A helical minibinder against a Bacteroidota response regulator

The surface this binder covers, on a response regulator from Bacteroidota, is a methionine-rich hydrophobic patch formed by helices and neighboring loops, with aspartates and a lysine around its rim. The 63-residue binder lays two helices across it.

Target sequence: MKPAGSSTHSILVVDDDPDISMMLKLMLEYKGYSVTVLSKVEETVKTLEGNNYSMAIIDMLLSGVSGIDICSRIRNNQSTAQCPVLMISAHPNAKEICLQAGADDFISKPFDMNDILSRISHLVNKQ

Starting binder sequence: MSEKLKRYKKIHKLKVKQFFRKFSQWKKSGDEDLYRQANKLWKEVLRMKRKIIEQEAREAREQ

Predicted structure:
């Protein structure tokens, strides 16, 4: 029997809100994903380089740091440039800006659990 | 921190607790009504977070 981690998609959640992060982690783990929460958003690229993640979920508005800038840094780093990125924003009109920064998909708050699960499934299965 | 922002954060924390409780109940039973209730709370938490962020930005500008 294979270890669960060897066949399980790993997701990095970059969000400095501990409540939102835990809600996402709980829901995604229930659906069978391995989830790491990163609140030190400056470490996103390093964290992606050091581990084999299937995708990242990045909140557009992080305390003091734009998720847009983080997404751009992921795309500008050779070892992380291909990582699927789903961006979350409280601003529904931010979709084009997120996609221009290199995000693969965008979802606005508030969203249904099924909606974000569907988008995540799509992104991890593109690999 | 203003009294309005304090109230928003208090409501947000309450909704978070309610979500975890309802999600746990849904995990145990698989009941679709509990899922709907958990999803409603999920959205309410996200709405309250947006309100908090918007209010924090407003207060930062008005100082």
């Amino acid at each position: 029997m294979k270890p669960a981690g060897s066949s399980t998609h790993s997701i990095l959640v970059v969000d400095d809100d501990p409540d939102i992060s835990m809600m996402l982690k709980l829901m995604l783990e229930y659906k069978g994903y391995s989830v790491t929460v990163l609140s030190k958003v400056e470490e996103t690229v390093k964290t992606l380089e050091g581990n084999n993640y299937s995708m990242a979920i990045i909140d557009m508005l992080l305390s003091g740091v734009s998720g847009i800038d983080i997404c751009s840094r992921i795309r500008n780093n050779q070892s992380t440039a291909q990582c699927p990125v789903l961006m979350i924003s409280a601003h529904p009109n931010a979709k084009e800006i997120c996609l221009q920064a290199g995000a693969d998909d965008f979802i606005s708050k508030p969203f249904d659990m099924n909606d974000i699960l569907s988008r995540i499934s799509h992104l991890v299965n593109k690999q | 921190m203003s009294e309005k922002l304090k109230r928003y954060k208090k409501i947000h924390k309450l909704k978070v607790k309610q979500f975890f409780r309802k999600f746990s109940q849904w995990k145990k039973s698989g009941d679709e009504d509990l899922y709907r209730q958990a999803n409603k709370l999920w959205k309410e938490v996200l709405r309250m977070k947006r309100k908090i962020i918007e209010q924090e930005a407003r207060e930062a500008r008005e100082q």

The binder's first helix runs from target Asp19, past Met23, Leu26 and Met27, to Tyr30. Its second follows the target's Lys109 to Asp112 loop and meets Met113 and Asn114. All structures and binding effects described here are model predictions, not experimental findings. Each candidate carries one or more binder substitutions and is compared with the template, the best design up to that point.

Candidate 1. F19I replaces a first-helix phenylalanine that rests against target Met23 and Met113. The calculation strongly disfavors it. Ile19 keeps Met23 but loses Met113, and although binder Phe23 picks up that methionine, the design does not recover. A shorter, branched side chain probably cannot span the two methionines as the ring does.

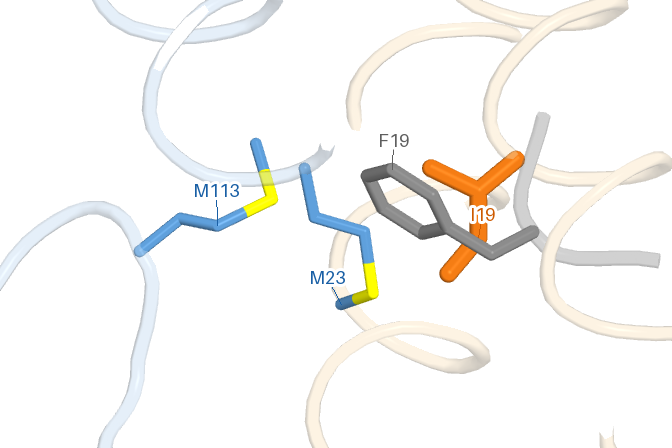
F19I beside target Met23 and Met113, with the old side chain in gray, the new one in orange and target residues in blue. Each close-up shows one of several predicted models, with close polar atoms joined by dashes; the discussion ignores those that don't recur across predictions.

Candidate 2. K13L and K49L remove salt bridges to target Asp19 and Asp17, respectively. F20Y alters a ring touching target Met22, Met23 and Leu26, and F23L one touching Leu26, Met27 and Tyr30. This candidate is far inferior by the score, and the model cannot place it reliably on the target. Losing both salt bridges is a plausible cause, but the substitutions cannot be judged separately.

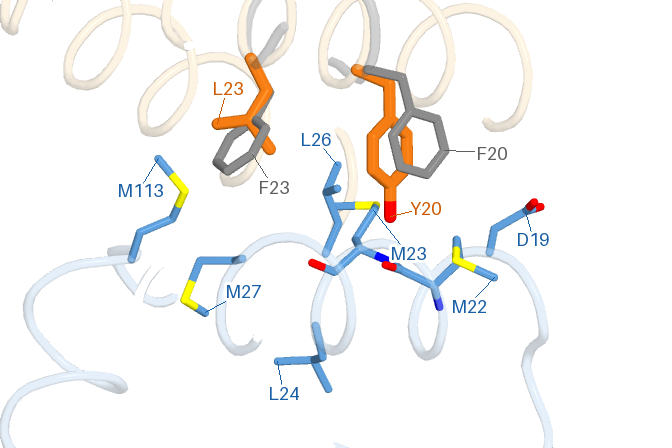
F20Y and F23L, laid onto the template's pose, near target Met22, Met23, Leu26 and Met27.

Candidate 3. K43I changes a second-helix lysine that lies along target Phe111 and Asp112 and forms a salt bridge with the aspartate. The substitution is predicted to strengthen binding, and this candidate becomes the template. Ile43 touches target Pro110 and Asp112, while the salt bridge and binder Asn39's hydrogen bond to Asp112 are gone. A compact nonpolar group against the proline is apparently worth more than these polar interactions.

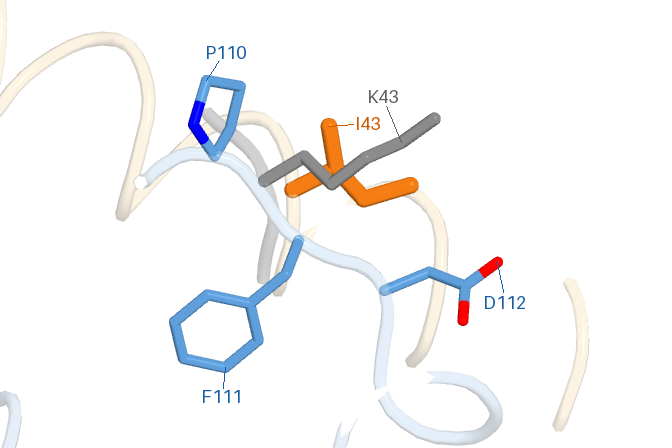
K43I beside target Pro110, Phe111 and Asp112.

Candidate 4. V45D puts a carboxylate where a second-helix valine meets target Met23. Predicted binding weakens sharply. Asp45 only grazes target Ile20 and Met23, and a new hydrogen bond from binder His12 to target Asp19 does not compensate. The likely cost is holding a charge, partly stripped of water, against a hydrophobic surface.

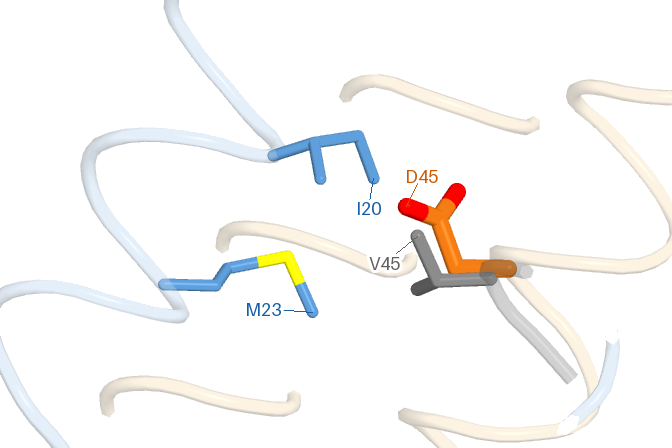
V45D with target Ile20 and Met23.

Candidate 5. R47E reverses the charge of a second-helix residue that just brushes target Pro110. The score is essentially unchanged, and the template keeps arginine. Glu47 sits more fully against the proline, but this position seems too peripheral for its charge to matter much.

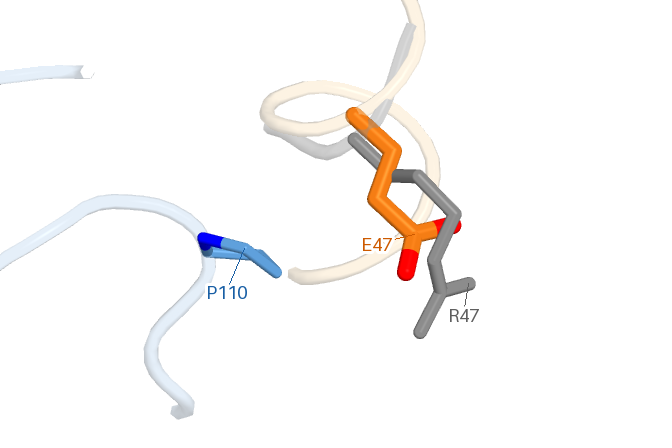
R47E next to target Pro110.

Candidate 6. F23Y adds a hydroxyl to the ring that, in this template, contacts target Leu26, Met27, Tyr30 and Met113. The calculation disfavors it. Tyr23 stays against Leu26 and hydrogen-bonds to its backbone, but gives up the other partners. The hydroxyl may be hard to accommodate here, drawing the ring out of its nonpolar seat.

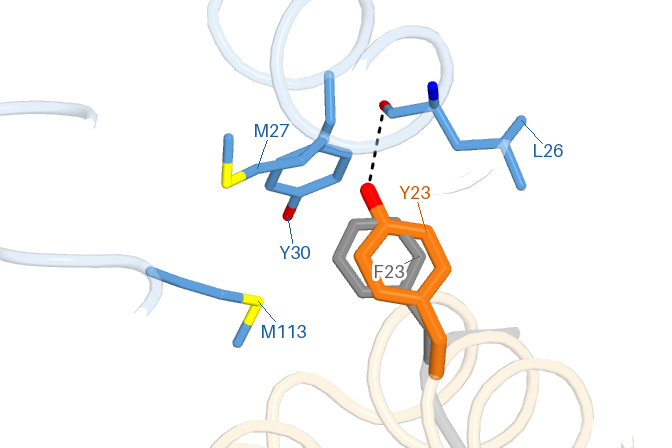
F23Y among target Leu26, Met27, Tyr30 and Met113.

Candidate 7. F23L shrinks that same ring, K27L replaces a lysine lying against target Tyr30, I43V trims the residue on target Pro110 and Asp112, and R47Y replaces the arginine skimming Pro110. Together they leave predicted binding about where it was, and none is carried forward. Leu27 and Val43 keep their partners and Tyr47 settles against Pro110, while Leu23 has only a glancing contact with target Leu26. Either Phe23's contacts are less important than they look, or the other substitutions offset their loss.

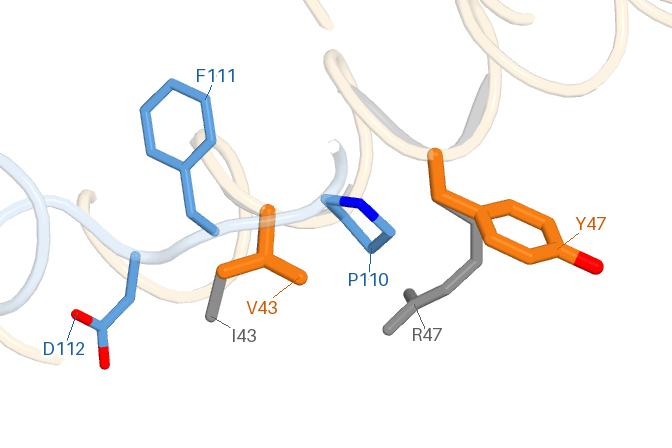
I43V and R47Y beside target Pro110, Phe111 and Asp112.

Candidate 8. L46M changes a second-helix leucine touching target Ile20, Pro110 and Phe111. The calculation has no real preference, so leucine stays. Met46 trades Ile20 for Lys109 and keeps the rest, which suggests that either medium-sized nonpolar side chain can cover this loop.

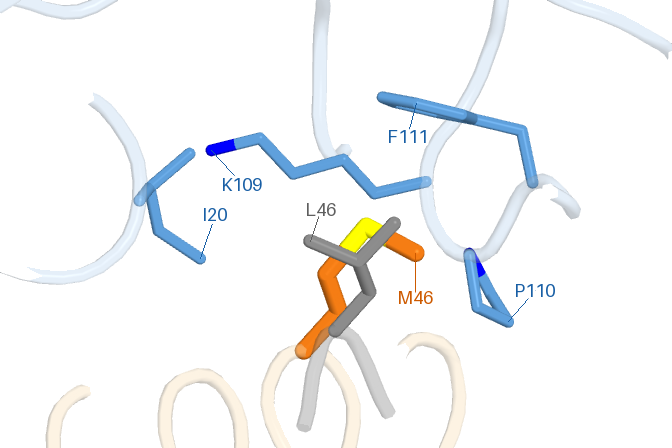
L46M with target Ile20, Lys109, Pro110 and Phe111.

Candidate 9. K13H replaces the lysine paired with target Asp19, and F20M the ring on target Met22, Met23 and Leu26. A38G removes a methyl group close to target Met113, and I43F enlarges the residue on Pro110 and Asp112. The result is inferior by the score. His13 loses the salt bridge, Met20 keeps the ring's partners, Gly38 remains marginal, and Phe43 shifts to target Pro110 and Phe111. The lost charge pair and a helix-destabilizing glycine are both suspects, though neither is isolated.

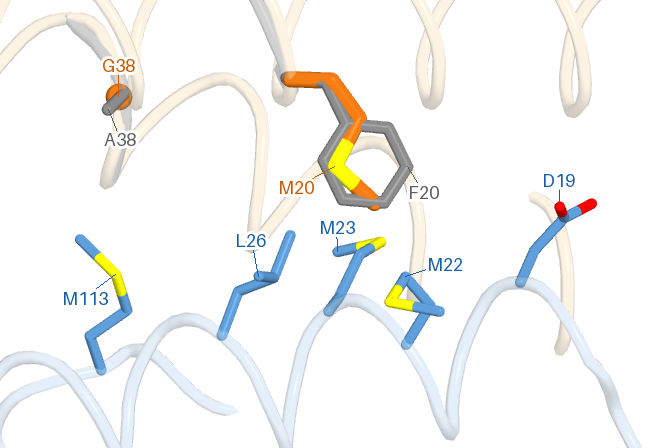
F20M and A38G with target Asp19, Met22, Met23, Leu26 and Met113.

Candidate 10. F20A removes the ring from target Met22, Met23 and Leu26, while K27Y and R47H alter the residues beside target Tyr30 and Pro110. N39F replaces an asparagine that touches target Asp112 and Met113 and hydrogen-bonds to the latter's backbone. The set is heavily disfavored by the calculation, which finds no dependable binding arrangement. A gap at binder position 20 or a bulky ring in place of the hydrogen-bonding asparagine could each be responsible.

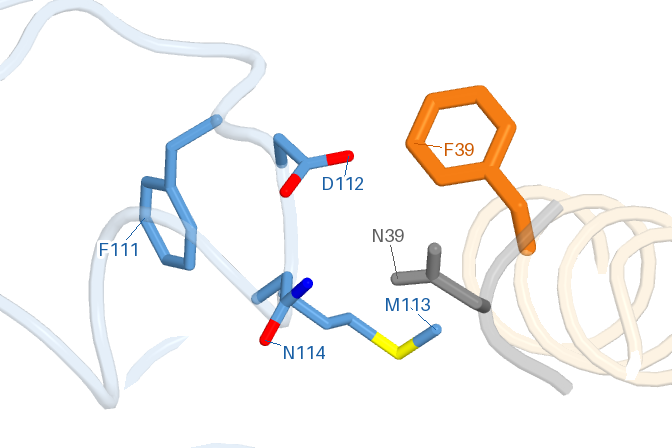
N39F near target Phe111, Asp112, Met113 and Asn114.

Candidate 11. F19I returns, now on the template carrying Ile43, where Phe19 still touches target Met23 and Met113. It is again predicted to weaken binding greatly. Ile19 reaches only Met23, and binder Arg50 loses its hydrogen bond to the backbone of target Lys109. The same result in both backgrounds supports a need for the ring's reach.

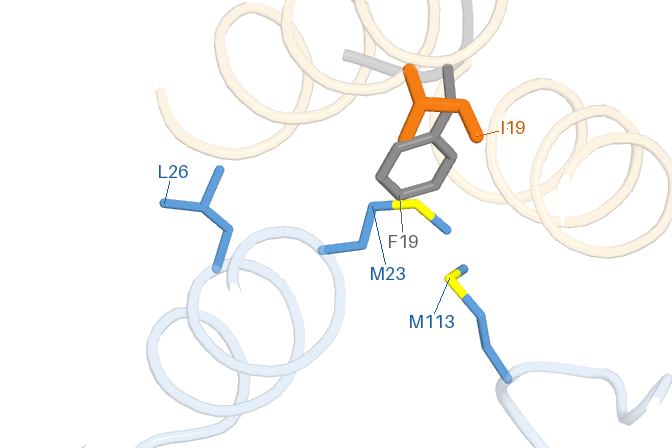
F19I with target Met23, Leu26 and Met113.

Candidate 12. W42Y changes the central tryptophan of the second helix, which contacts target Met23, Leu24, Met27, Phe111, Asp112 and Met113 and hydrogen-bonds to the Phe111 backbone. By the score, it is far inferior. Tyr42 retains most of these neighbors but not the hydrogen bond or Asp112. The first helix is disturbed too: binder Phe19 leaves target Met113, and binder Phe23 and Lys27 leave target Tyr30. A hydroxyl pushed into this hydrophobic pocket may unsettle the whole fit.

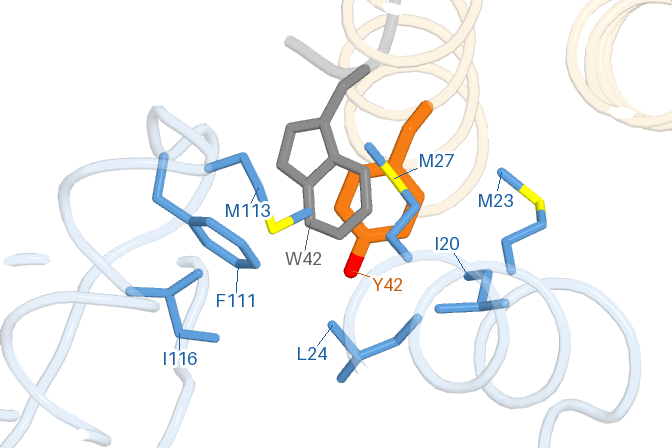
W42Y among target Ile20, Met23, Leu24, Met27, Phe111, Met113 and Ile116.

Candidate 13. F20L, on its own, replaces the ring lying across target Met22, Met23 and Leu26. Predicted binding hardly moves, and phenylalanine is retained. Leu20 holds only Met22, so the ring's wider coverage seems to add little.

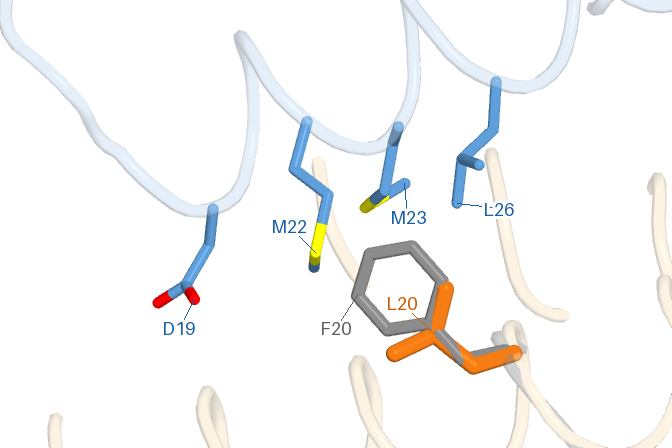
F20L beside target Asp19, Met22, Met23 and Leu26.

Candidate 14. W26K replaces a first-helix tryptophan that leans on target Tyr30. This is predicted to weaken binding. Lys26 makes only slight contact with the tyrosine, probably because a flexible, charged chain is a poor stand-in for a broad aromatic face.

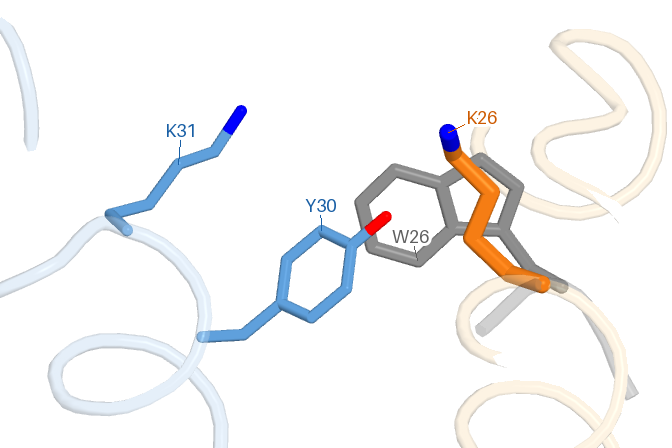
W26K near target Tyr30 and Lys31.

Candidate 15. H12F changes a first-helix histidine that, in this template, is only lightly in touch with target Asp19. The calculation favors it, and it joins Ile43 in the new template. Phe12 lies against target Asp19 and Ile20, while binder Leu46 lets go of Ile20. The larger, less polar ring likely extends the hydrophobic cover to this end of the patch.

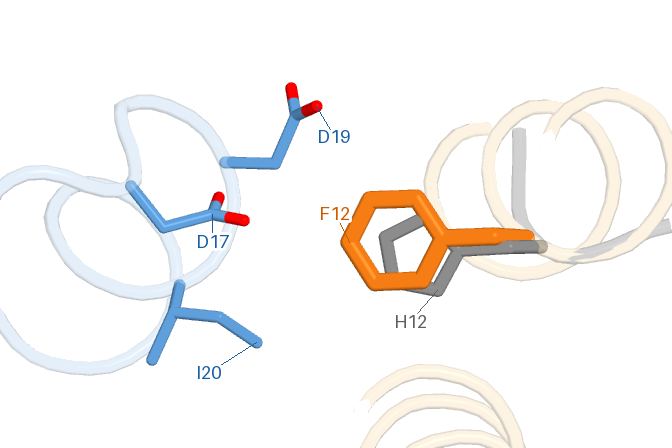
H12F with target Asp17, Asp19 and Ile20.

Candidate 16. F23Y adds a hydroxyl to the ring on target Leu26, Met27, Tyr30 and Met113. V45F and L46F enlarge the residues on target Met23 and on Pro110 and Phe111, respectively, and R50L replaces the arginine hydrogen-bonded to the target's Lys109 backbone. Binding is predicted to be much weaker, with no trustworthy placement of the binder. F23Y was already unfavorable alone, and adjacent new rings may crowd the interface further.

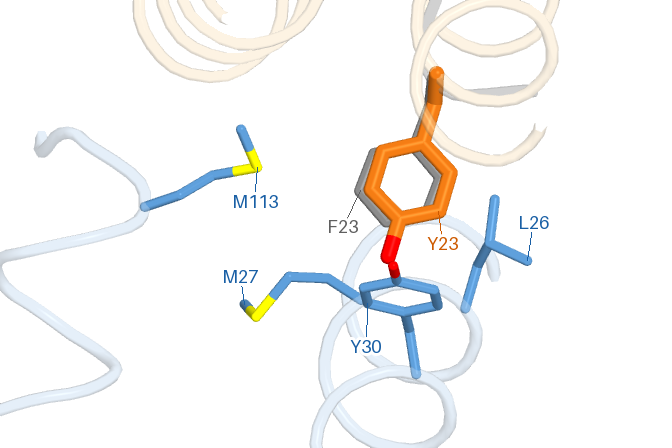
F23Y, laid onto the template's pose, with target Leu26, Met27, Tyr30 and Met113.

Candidate 17. K27Q removes the charge from the lysine alongside target Tyr30. It comes out level by the score and is not adopted. Gln27 keeps the contact, which presumably relies on the side chain's methylene groups more than on its tip.

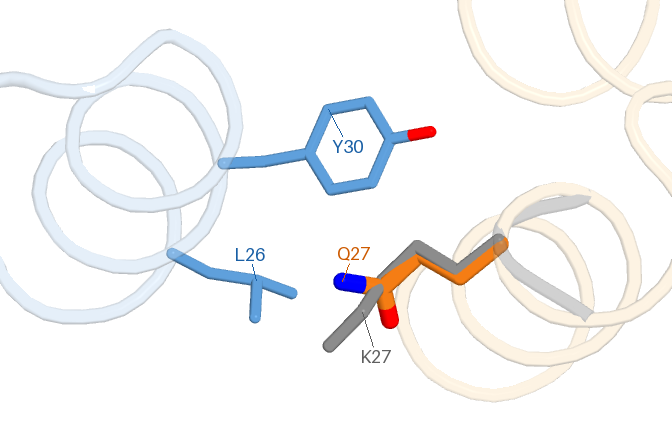
K27Q beside target Leu26 and Tyr30.

Candidate 18. F12K replaces the ring on target Asp19 and Ile20, and F20H the ring on Met22, Met23 and Leu26. K27E reverses the charge beside target Tyr30, and R50K changes the residue bonded to the target's Lys109 backbone. The calculation rates this about equal to the template, which stands. Lys12 forms salt bridges with target Asp17 and Asp19, and Glu27 keeps Tyr30, while His20 and Lys50 touch the target only lightly. The new charge pairs may balance the lost packing.

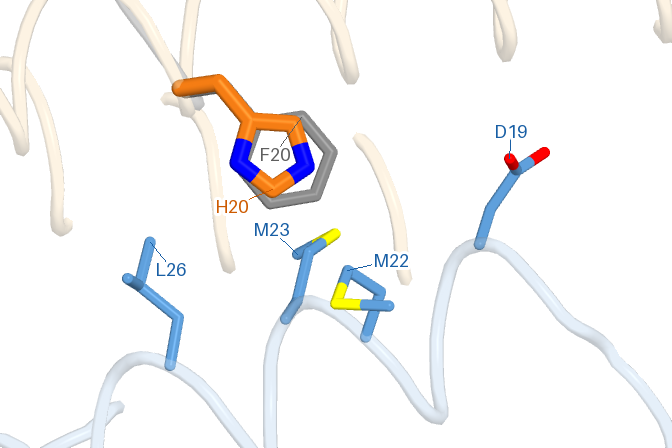
F20H with target Asp19, Met22, Met23 and Leu26.

Candidate 19. W26Y changes the ring on target Tyr30, and L41A shortens a leucine with no persistent target contact. W42F replaces the central tryptophan bonded to the target's Phe111 backbone, and R50E the arginine bonded to its Lys109 backbone. This combination is superior by the score and becomes the template. Tyr26 keeps Tyr30, and Ala41 stays clear of the target. Phe42 occupies the pocket without the hydrogen bond or target Met27, while Glu50 touches target Ala90 and forms a salt bridge with Lys109. Binder Leu46 and Lys49 also gain target Ile20. The salt bridge is an attractive explanation, but no substitution can be credited alone. That phenylalanine is accepted suggests the trouble with Tyr42 was its hydroxyl more than the missing hydrogen bond.

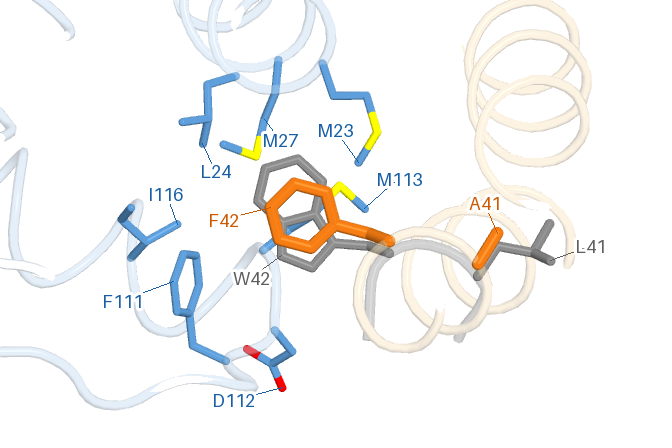
W42F and L41A with target Met23, Leu24, Met27, Phe111, Asp112, Met113 and Ile116.

Candidate 19 is the best design overall. It carries H12F, W26Y, L41A, W42F, K43I and R50E, has a confidently modelled interface, and is predicted to bind far better than the starting design.

Final binder sequence: MSEKLKRYKKIFKLKVKQFFRKFSQYKKSGDEDLYRQANKAFIEVLRMKEKIIEQEAREAREQ

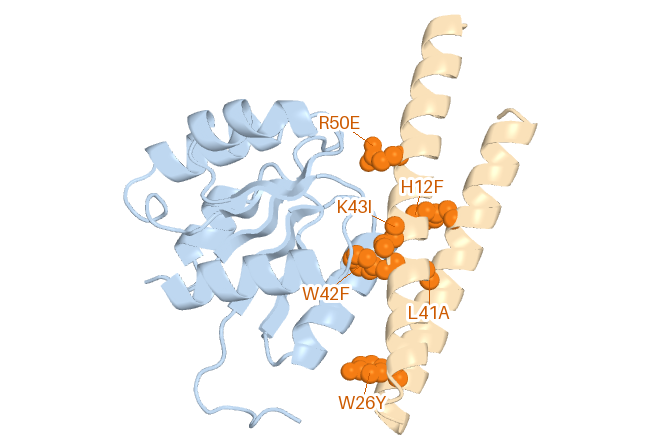
The final complex, with the target in pale blue, the binder in pale orange and side chains that differ from the start as orange spheres.

For this target, the predictions favor a nonpolar center built around its Met23 and Met113. On the binder, that means phenylalanine at 19, tryptophan or phenylalanine at 42, valine at 45, and leucine or methionine at 46. Around that center they favor phenylalanine over tyrosine at 23, an aromatic ring at 26 against target Tyr30, phenylalanine at 12 over target Ile20, and isoleucine at 43 against target Pro110. Binder positions 20, 27 and 47 are more forgiving.

At the rim, the best design pairs binder Lys13 with target Asp19, Lys49 with Asp17 and Glu50 with Lys109, and hydrogen-bonds binder Tyr35 and Asn39 to target Asn114 and the Met113 backbone. These are reasonable to keep, although none was tested alone. The predictions argue against shrinking the ring at binder position 19 to isoleucine, putting lysine at 26, and bringing polar groups into the hydrophobic patch, whether a hydroxyl at 23 or 42 or a carboxylate at 45.